The binder covered a patch of ferredoxin from the DPANN group where short helices meet loops. An exposed arginine and two neighbouring glutamates gave this surface its charged features, while an alanine, a proline and accessible backbone groups offered places for packing and hydrogen bonding.

Target sequence: MAKYRIEFERDKCIGARSCNEECPDNWEMKDDGKSDCSTKDIEEDQLECNMNAAKACPVNAIHIKNTENGEKLI

Starting minibinder of 76 residues: SPEAKKREREIVVGKAFLVVDMLRNPSEYEGVSDHPKFTAKTRLRVVKRVAKKNGDLKNADVQEAKKELKDAIKEL

Computed backbone of the complex, before any changes:
Amino acid sequence: MAKYRIEFERDKCIGARSCNEECPDNWEMKDDGKSDCSTKDIEEDQLECNMNAAKACPVNAIHIKNTENGEKLI
Amino acid sequence: SPEAKKREREIVVGKAFLVVDMLRNPSEYEGVSDHPKFTAKTRLRVVKRVAKKNGDLKNADVQEAKKELKDAIKEL
């Protein structure tokens, strides 16, 4: 079971490339001009770059929770 | 292709101005970032990276977008 879960409101994405800039290993720009993540199930060593992607998103479309206790990190 | 690079520049620049407007005027939009300085700094890196890749660093619209982002970073 992955320790963290990404929840992405893709319909809100404006194509700012912020998530790809902060976390290129998990976030890619797609042909429709919006981004998407390669995996929503991430481990501790993936947390920092995905948190930075969420912070950098101008429309707050990226959310991350702890799957073990339900805590919303962002 | 030159046309693809021009389109990419126009999109990147246009989104930079939109993001600046959102960060300066958060009450006029829904769901604007709670980390405005971080968001603006990331956006500046995006503009610079794409412009460098495409050979557009001296383009007037790129320079204006960079200036607006730098000003927003100072004020936010």

All structures and binding effects described here were computed, and none was measured. Each trial was made on the current lead, the best design up to that point.

## Trial 1: K15T, V19I and L57E

K15T, V19I and L57E in the binder, compared with the starting design, produced tighter predicted binding. In the first helix, Lys15 had rested against target Ile14 and hydrogen bonded to its backbone, whereas the shorter threonine lay against target Ala16. Ile19 kept valine's contact with target Pro58, with an extra carbon that may have improved the fit. Binder position 57, in a loop, stayed off the interface, and binder His35 gained contact with target Ile74. No mutation could be credited alone, and all three were carried forward.

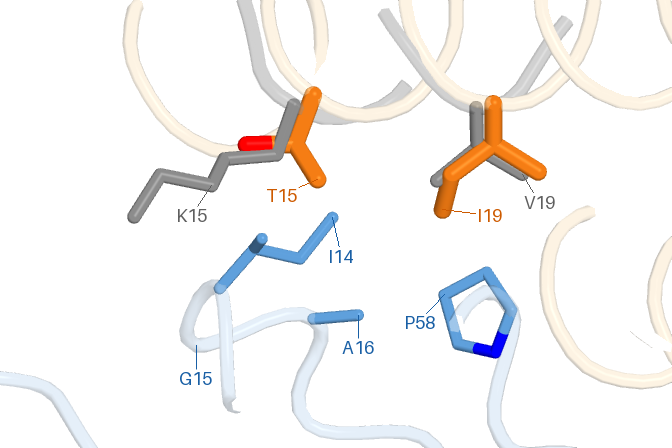
K15T and V19I near target Ile14, Ala16 and Pro58, with old side chains in gray, new ones in orange and target residues in blue. Dashes in these pictures mark polar contacts in a single prediction; only those that persist from model to model count as bonds in the text.

## Trial 2: E8Q and D34Q

When E8Q and D34Q were introduced, the modelled complex was much weaker. Glu8, in the binder's first helix, had formed a salt bridge with target Arg17, and neutral glutamine made no lasting contact. Binder loop position 34 only grazed target Asn60 before and after. The lost charge pair may have contributed, but the mutations were not separated. Neither was kept.

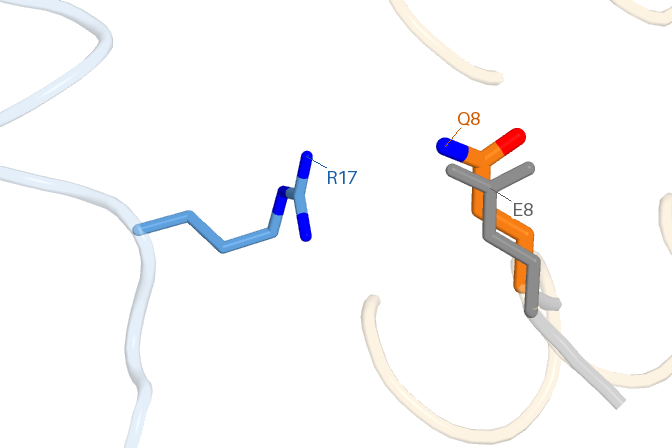
E8Q shown with target Arg17.

## Trial 3: S33Y and F38H

The loop mutation S33Y and the second-helix mutation F38H together greatly weakened predicted binding. Ser33 had joined target Pro58 through a hydrogen bond between backbones, and tyrosine still touched that proline and bonded to its backbone. His38 retained phenylalanine's contacts with target Asn52, Lys55 and Ala56 and bonded to the Asn52 backbone, but lost target Glu22. Binder Thr39 also left Pro58, and binder Thr15 shifted onto it, suggesting disturbed packing around the proline. The current lead stood.

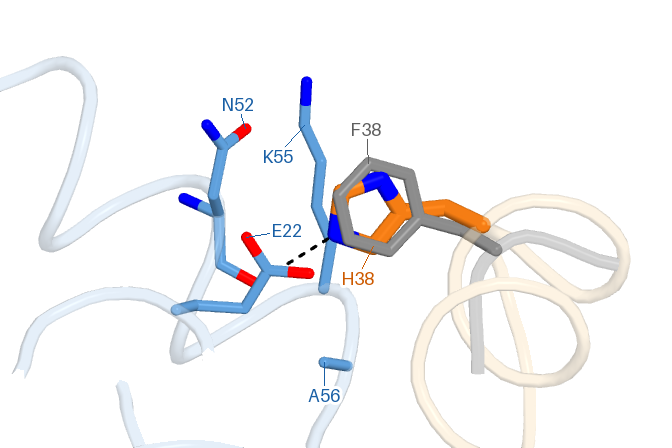
F38H among target Glu22, Asn52, Lys55 and Ala56.

## Trial 4: F38H

Predicted binding strength for the F38H variant seemed about level with the current lead. The histidine ring again lay against target Asn52, Lys55 and Ala56, now with hydrogen bonds to both Glu22 and the Asn52 backbone. These polar contacts may have compensated for a less hydrophobic ring. The preceding loss therefore probably came from S33Y or from the combination. F38H was not adopted.

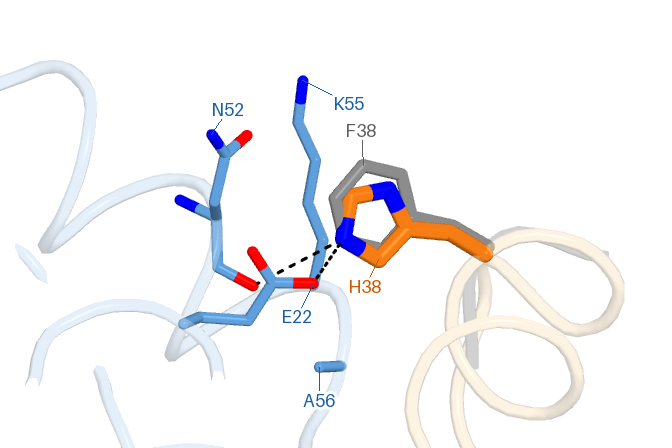
F38H on its own, beside target Glu22, Asn52, Lys55 and Ala56.

## Trial 5: T42R

With T42R in place, the binder was predicted to underperform the current lead. Thr42, in the second helix, had nestled among target Ser18, Glu21, Glu22 and Ala56, hydrogen bonding to Glu22. Arginine formed a salt bridge with Glu22 but gave up Ser18 and Glu21, and the bridge from binder Glu8 to target Arg17 disappeared. Complementary charge apparently could not replace a compact fit, and threonine stayed.

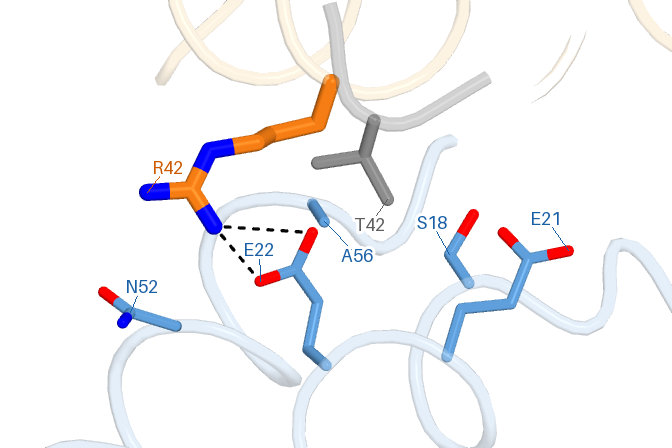
T42R among target Ser18, Glu21, Glu22 and Ala56.

## Trial 6: G31A and R45S

Introducing G31A and R45S decreased the binder's predicted affinity. Arg45, in the second helix, had paired with target Glu21 and Glu22, which the short, neutral serine did not reach. In the binder's loop, alanine lost the glancing approach of Gly31 to target Pro58, Val59 and Asn60. Removing a positive charge from the acidic patch was a plausible cause, although the binder also docked differently and neither mutation was tested alone. Both were dropped.

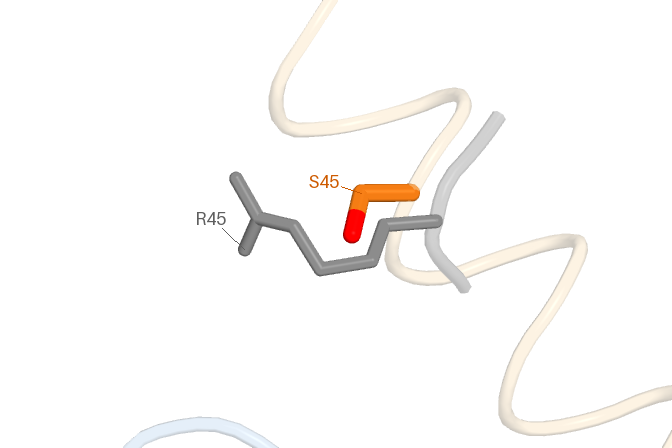
R45S, with the old binder laid onto the new pose and no target residue near enough to be drawn.

## Trial 7: R49S

R49S, compared with the current lead, produced roughly equivalent predicted binding. Serine removed a salt bridge from the second helix to target Glu21, and binder His35 parted from target Ile74. Binder Arg45, one turn away, still engaged Glu21, which may have made Arg49 dispensable. The mutation was not carried forward.

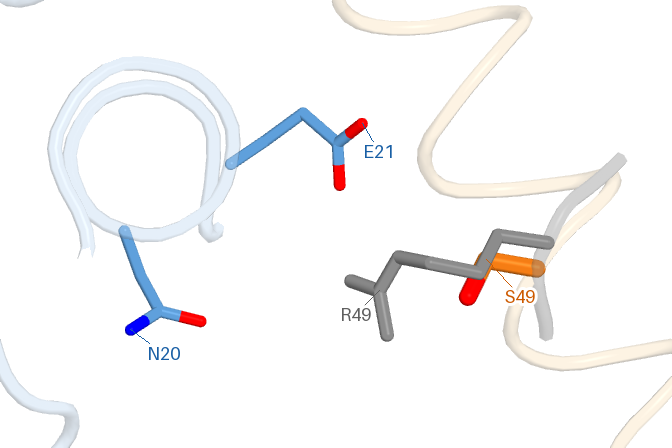
R49S near target Asn20 and Glu21.

## Trial 8: L18Y, S33T and T42D

When L18Y, S33T and T42D were introduced, the computed complex was far weaker. Tyr18 in the first helix made fuller contact with target Ile14 than leucine had, but binder Thr33 lost the backbone hydrogen bond to target Pro58. Asp42 bonded to target Ser18 while placing a negative charge beside target Glu22, and binder Arg45 lost its hold on target Glu21. Charge repulsion and a loosened loop were both reasonable explanations. The variant was set aside.

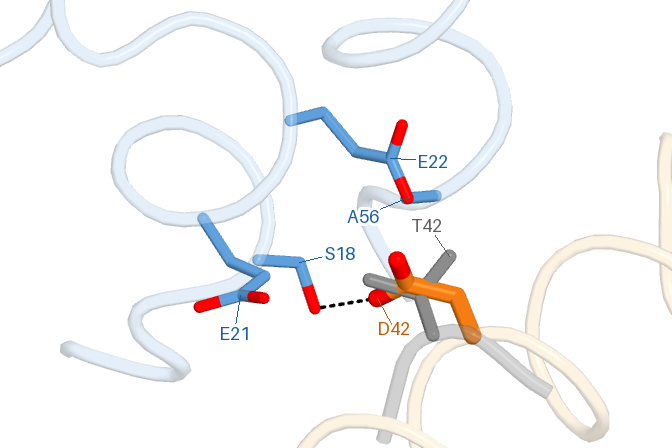
T42D among target Ser18, Glu21, Glu22 and Ala56.

## Trial 9: E8R, L18E and D34S

The first-helix mutations E8R and L18E, with D34S in the loop, left predicted binding about as it was. Arg8 lost the salt bridge to target Arg17, while binder positions 18 and 34 still only brushed target Ile14 and Asn60, respectively. Other changes may have compensated: the backbone of binder Gly31 bonded to Asn60, and binder Lys53 no longer sat near the like-charged Arg17. That separation had also occurred in trial 2, however, so the contacts did not fully explain the contrast. Glu8 was evidently not essential in every setting, though the current lead was retained.

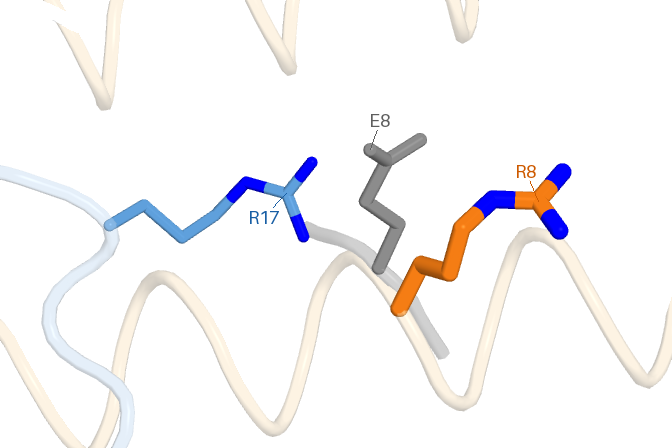
E8R shown with target Arg17.

## Trial 10: M22Y, V46R and V50E

Predicted binding strength for the M22Y, V46R and V50E variant was far lower than for the current lead. Tyr22 in the first helix gained packing against target Ile14 and Val59. In the second helix, Val46 had spanned target Arg17 and Glu21, but arginine touched only Glu21, and Glu50 lost valine's faint contact with Arg17. Binder Arg45 also lost its bridge to Glu21. A long, positive side chain may have fitted poorly beside the target's arginine, but its effect was not isolated. None of the three was kept.

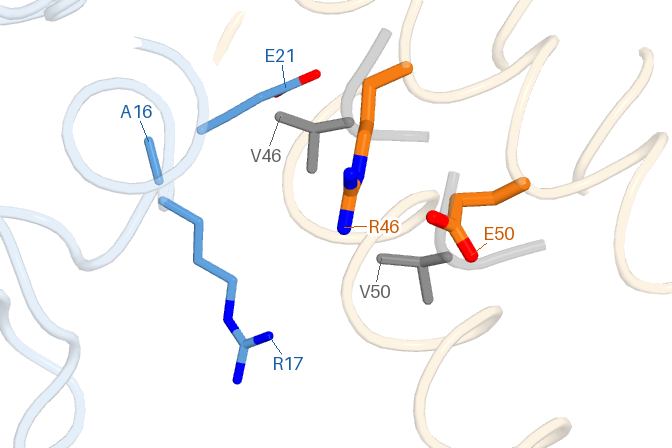
V46R and V50E near target Ala16, Arg17 and Glu21.

## Trial 11: I19M, V32A and H35F

With I19M, V32A and H35F in place, the modelled binder fell far short of the current lead. Met19 still touched target Pro58. In the binder's loop, Ala32 kept its backbone bond to target Asn60, and Phe35 lay against target Lys55 and Ile74 as histidine had. The contacts did not explain the loss, and the mutations were discarded.

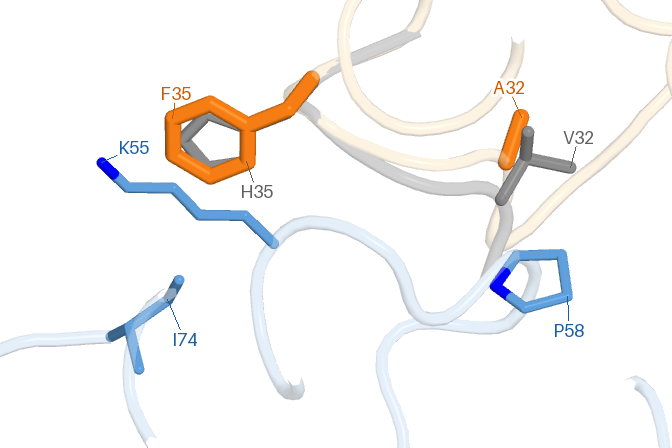
H35F and V32A near target Lys55, Pro58 and Ile74.

## Trial 12: I19L, D34E and H35R

Introducing I19L, D34E and H35R sharply decreased predicted affinity. Again the target partners were unchanged: Pro58 for Leu19, a marginal Asn60 for Glu34, and Lys55 and Ile74 for Arg35. This trial and the previous one both replaced binder Ile19 and His35, so side-chain shape at either site may have mattered even where contacts persisted. The current lead remained.

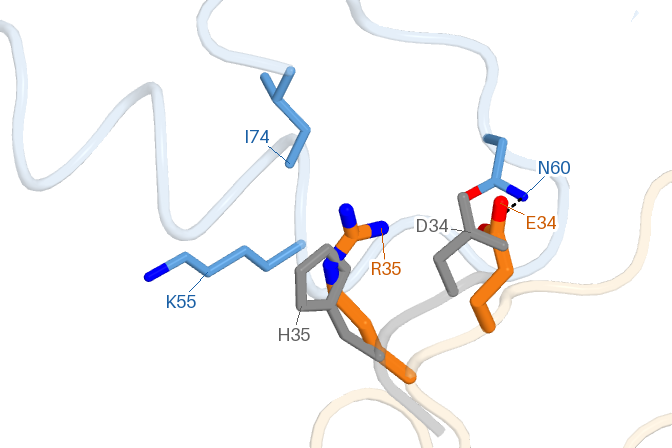
H35R and D34E near target Lys55, Asn60 and Ile74.

## Trial 13: I11E

I11E, compared with the current lead, produced tighter predicted binding. Ile11 in the first helix had made no lasting contact, whereas glutamate formed a salt bridge with target Arg17. Arginine's broad guanidinium group can engage more than one carboxylate, so Glu11 probably reinforced binder Glu8, one turn away. The gain came even though binder His35 lost contact with target Ile74. I11E was carried forward.

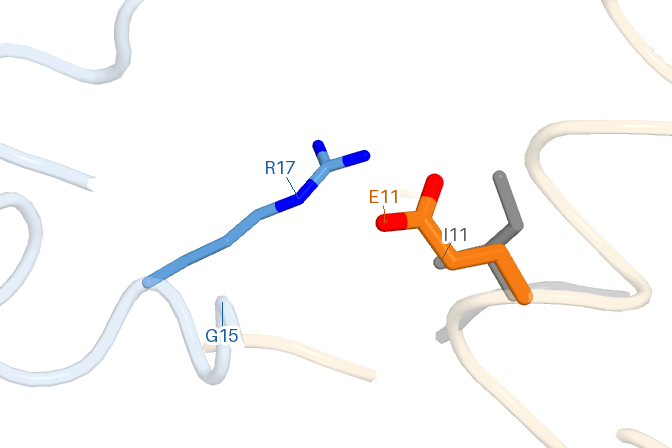
I11E beside target Gly15 and Arg17.

## Trial 14: D34H, H35D and V46K

When D34H, H35D and V46K were introduced, the predicted complex was far weaker. In the current lead, loop residues Asp34 and His35 had skimmed target Asn60 and leaned on target Lys55, respectively, and Val46 had covered target Arg17 and Glu21. The variant could not be placed reliably on the target, so its contacts and the cause of the loss remained uncertain. It was not kept.

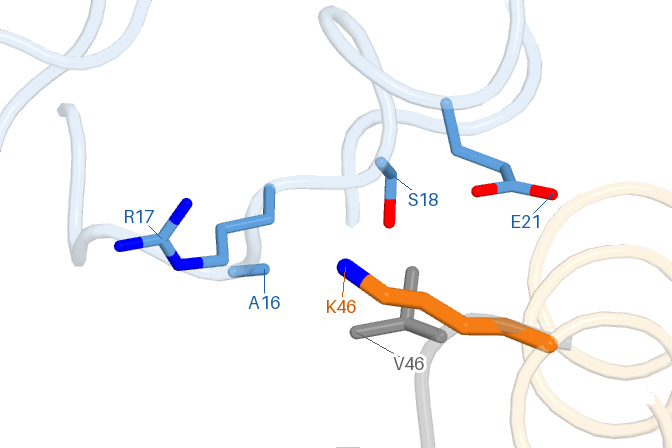
V46K shown with target Ala16, Arg17, Ser18 and Glu21.

## Trial 15: E8M and E11L

The acidic-to-hydrophobic mutations E8M and E11L weakened predicted binding. Both glutamates had paired with target Arg17, but Met8 scarcely reached it and Leu11 made no steady contact. New hydrogen bonding from binder Asp34 to target Asn60 did not make up the difference. Together with trial 13, this suggested a preference for negative charge here, most clearly at position 11. Both glutamates stayed.

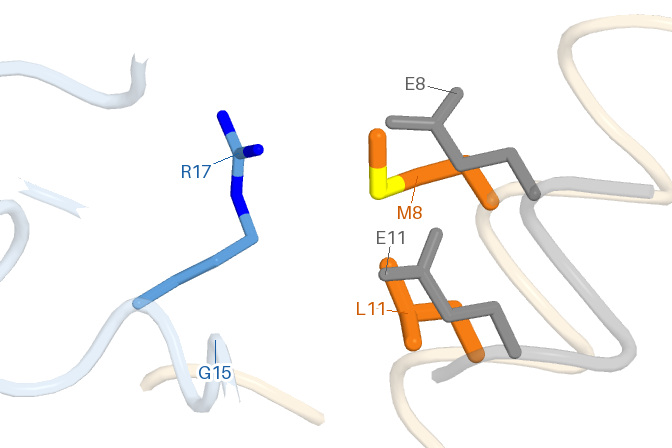
E8M and E11L near target Gly15 and Arg17.

## Trial 16: R43Q and A72L

Predicted binding strength for the R43Q and A72L variant seemed higher than for the current lead. Arg43 in the second helix had hydrogen bonded to the backbone of target Ala16, which glutamine only skirted. Position 72, in the third helix, stayed off the interface. Elsewhere, binder Val12 settled against target Arg17, the backbone of binder Gly31 bonded to target Asn60, and binder Thr39 bonded to the backbone of target Ala56. The benefit may thus have come from closer overall seating, caused by either mutation or both. Both were kept.

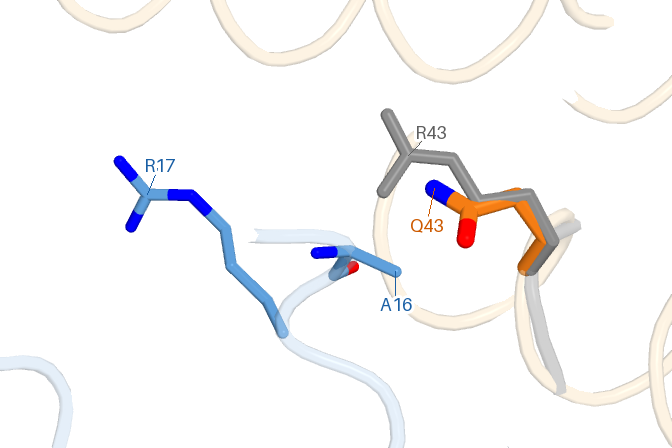
R43Q beside target Ala16 and Arg17.

## What the target wants from a binder

The best design came from trial 16 and carried I11E, K15T, V19I, R43Q, L57E and A72L. Its predicted binding was far better than that of the start, and its interface was modelled with confidence.

Final sequence: SPEAKKREREEVVGTAFLIVDMLRNPSEYEGVSDHPKFTAKTQLRVVKRVAKKNGDEKNADVQEAKKELKDLIKEL

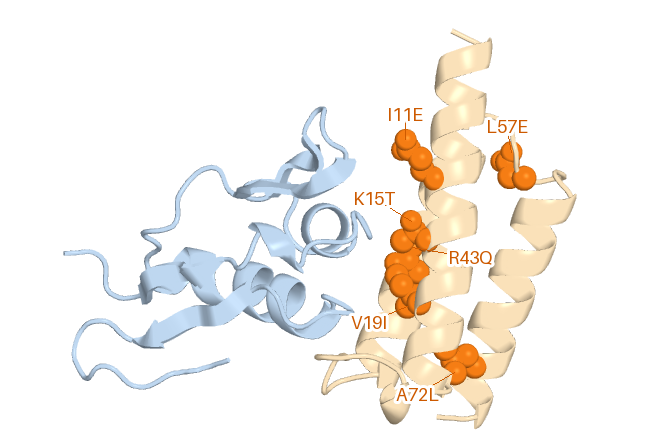
The whole final complex, with the target in pale blue, the binder in pale orange and side chains that differ from the start as orange spheres.

The predictions favored acidic side chains facing target Arg17, clearly at binder position 11 and less consistently at position 8. Opposite target Glu21 and Glu22, they favored designs with a positive Arg45, a compact, neutral Thr42 and a small, hydrophobic Val46. Binder Arg49 was dispensable.

Along the target stretch from Lys55 to Asn60, the favored designs packed with Ile19 and His35 and hydrogen bonded through Thr39 and the loop backbone of Gly31, Val32 and Ser33. Binder position 38 accepted either a phenylalanine or a histidine ring. Thr15, Ile19, Gln43, Glu57 and Leu72 entered the binder in groups, so their individual value remained unknown.

The predictions argued against arginine at binder position 42 and against making both 8 and 11 hydrophobic. Less certainly, because other mutations accompanied them, they disfavored aspartate at 42, long positive side chains at 46, residues larger than serine at 33, and replacement of His35.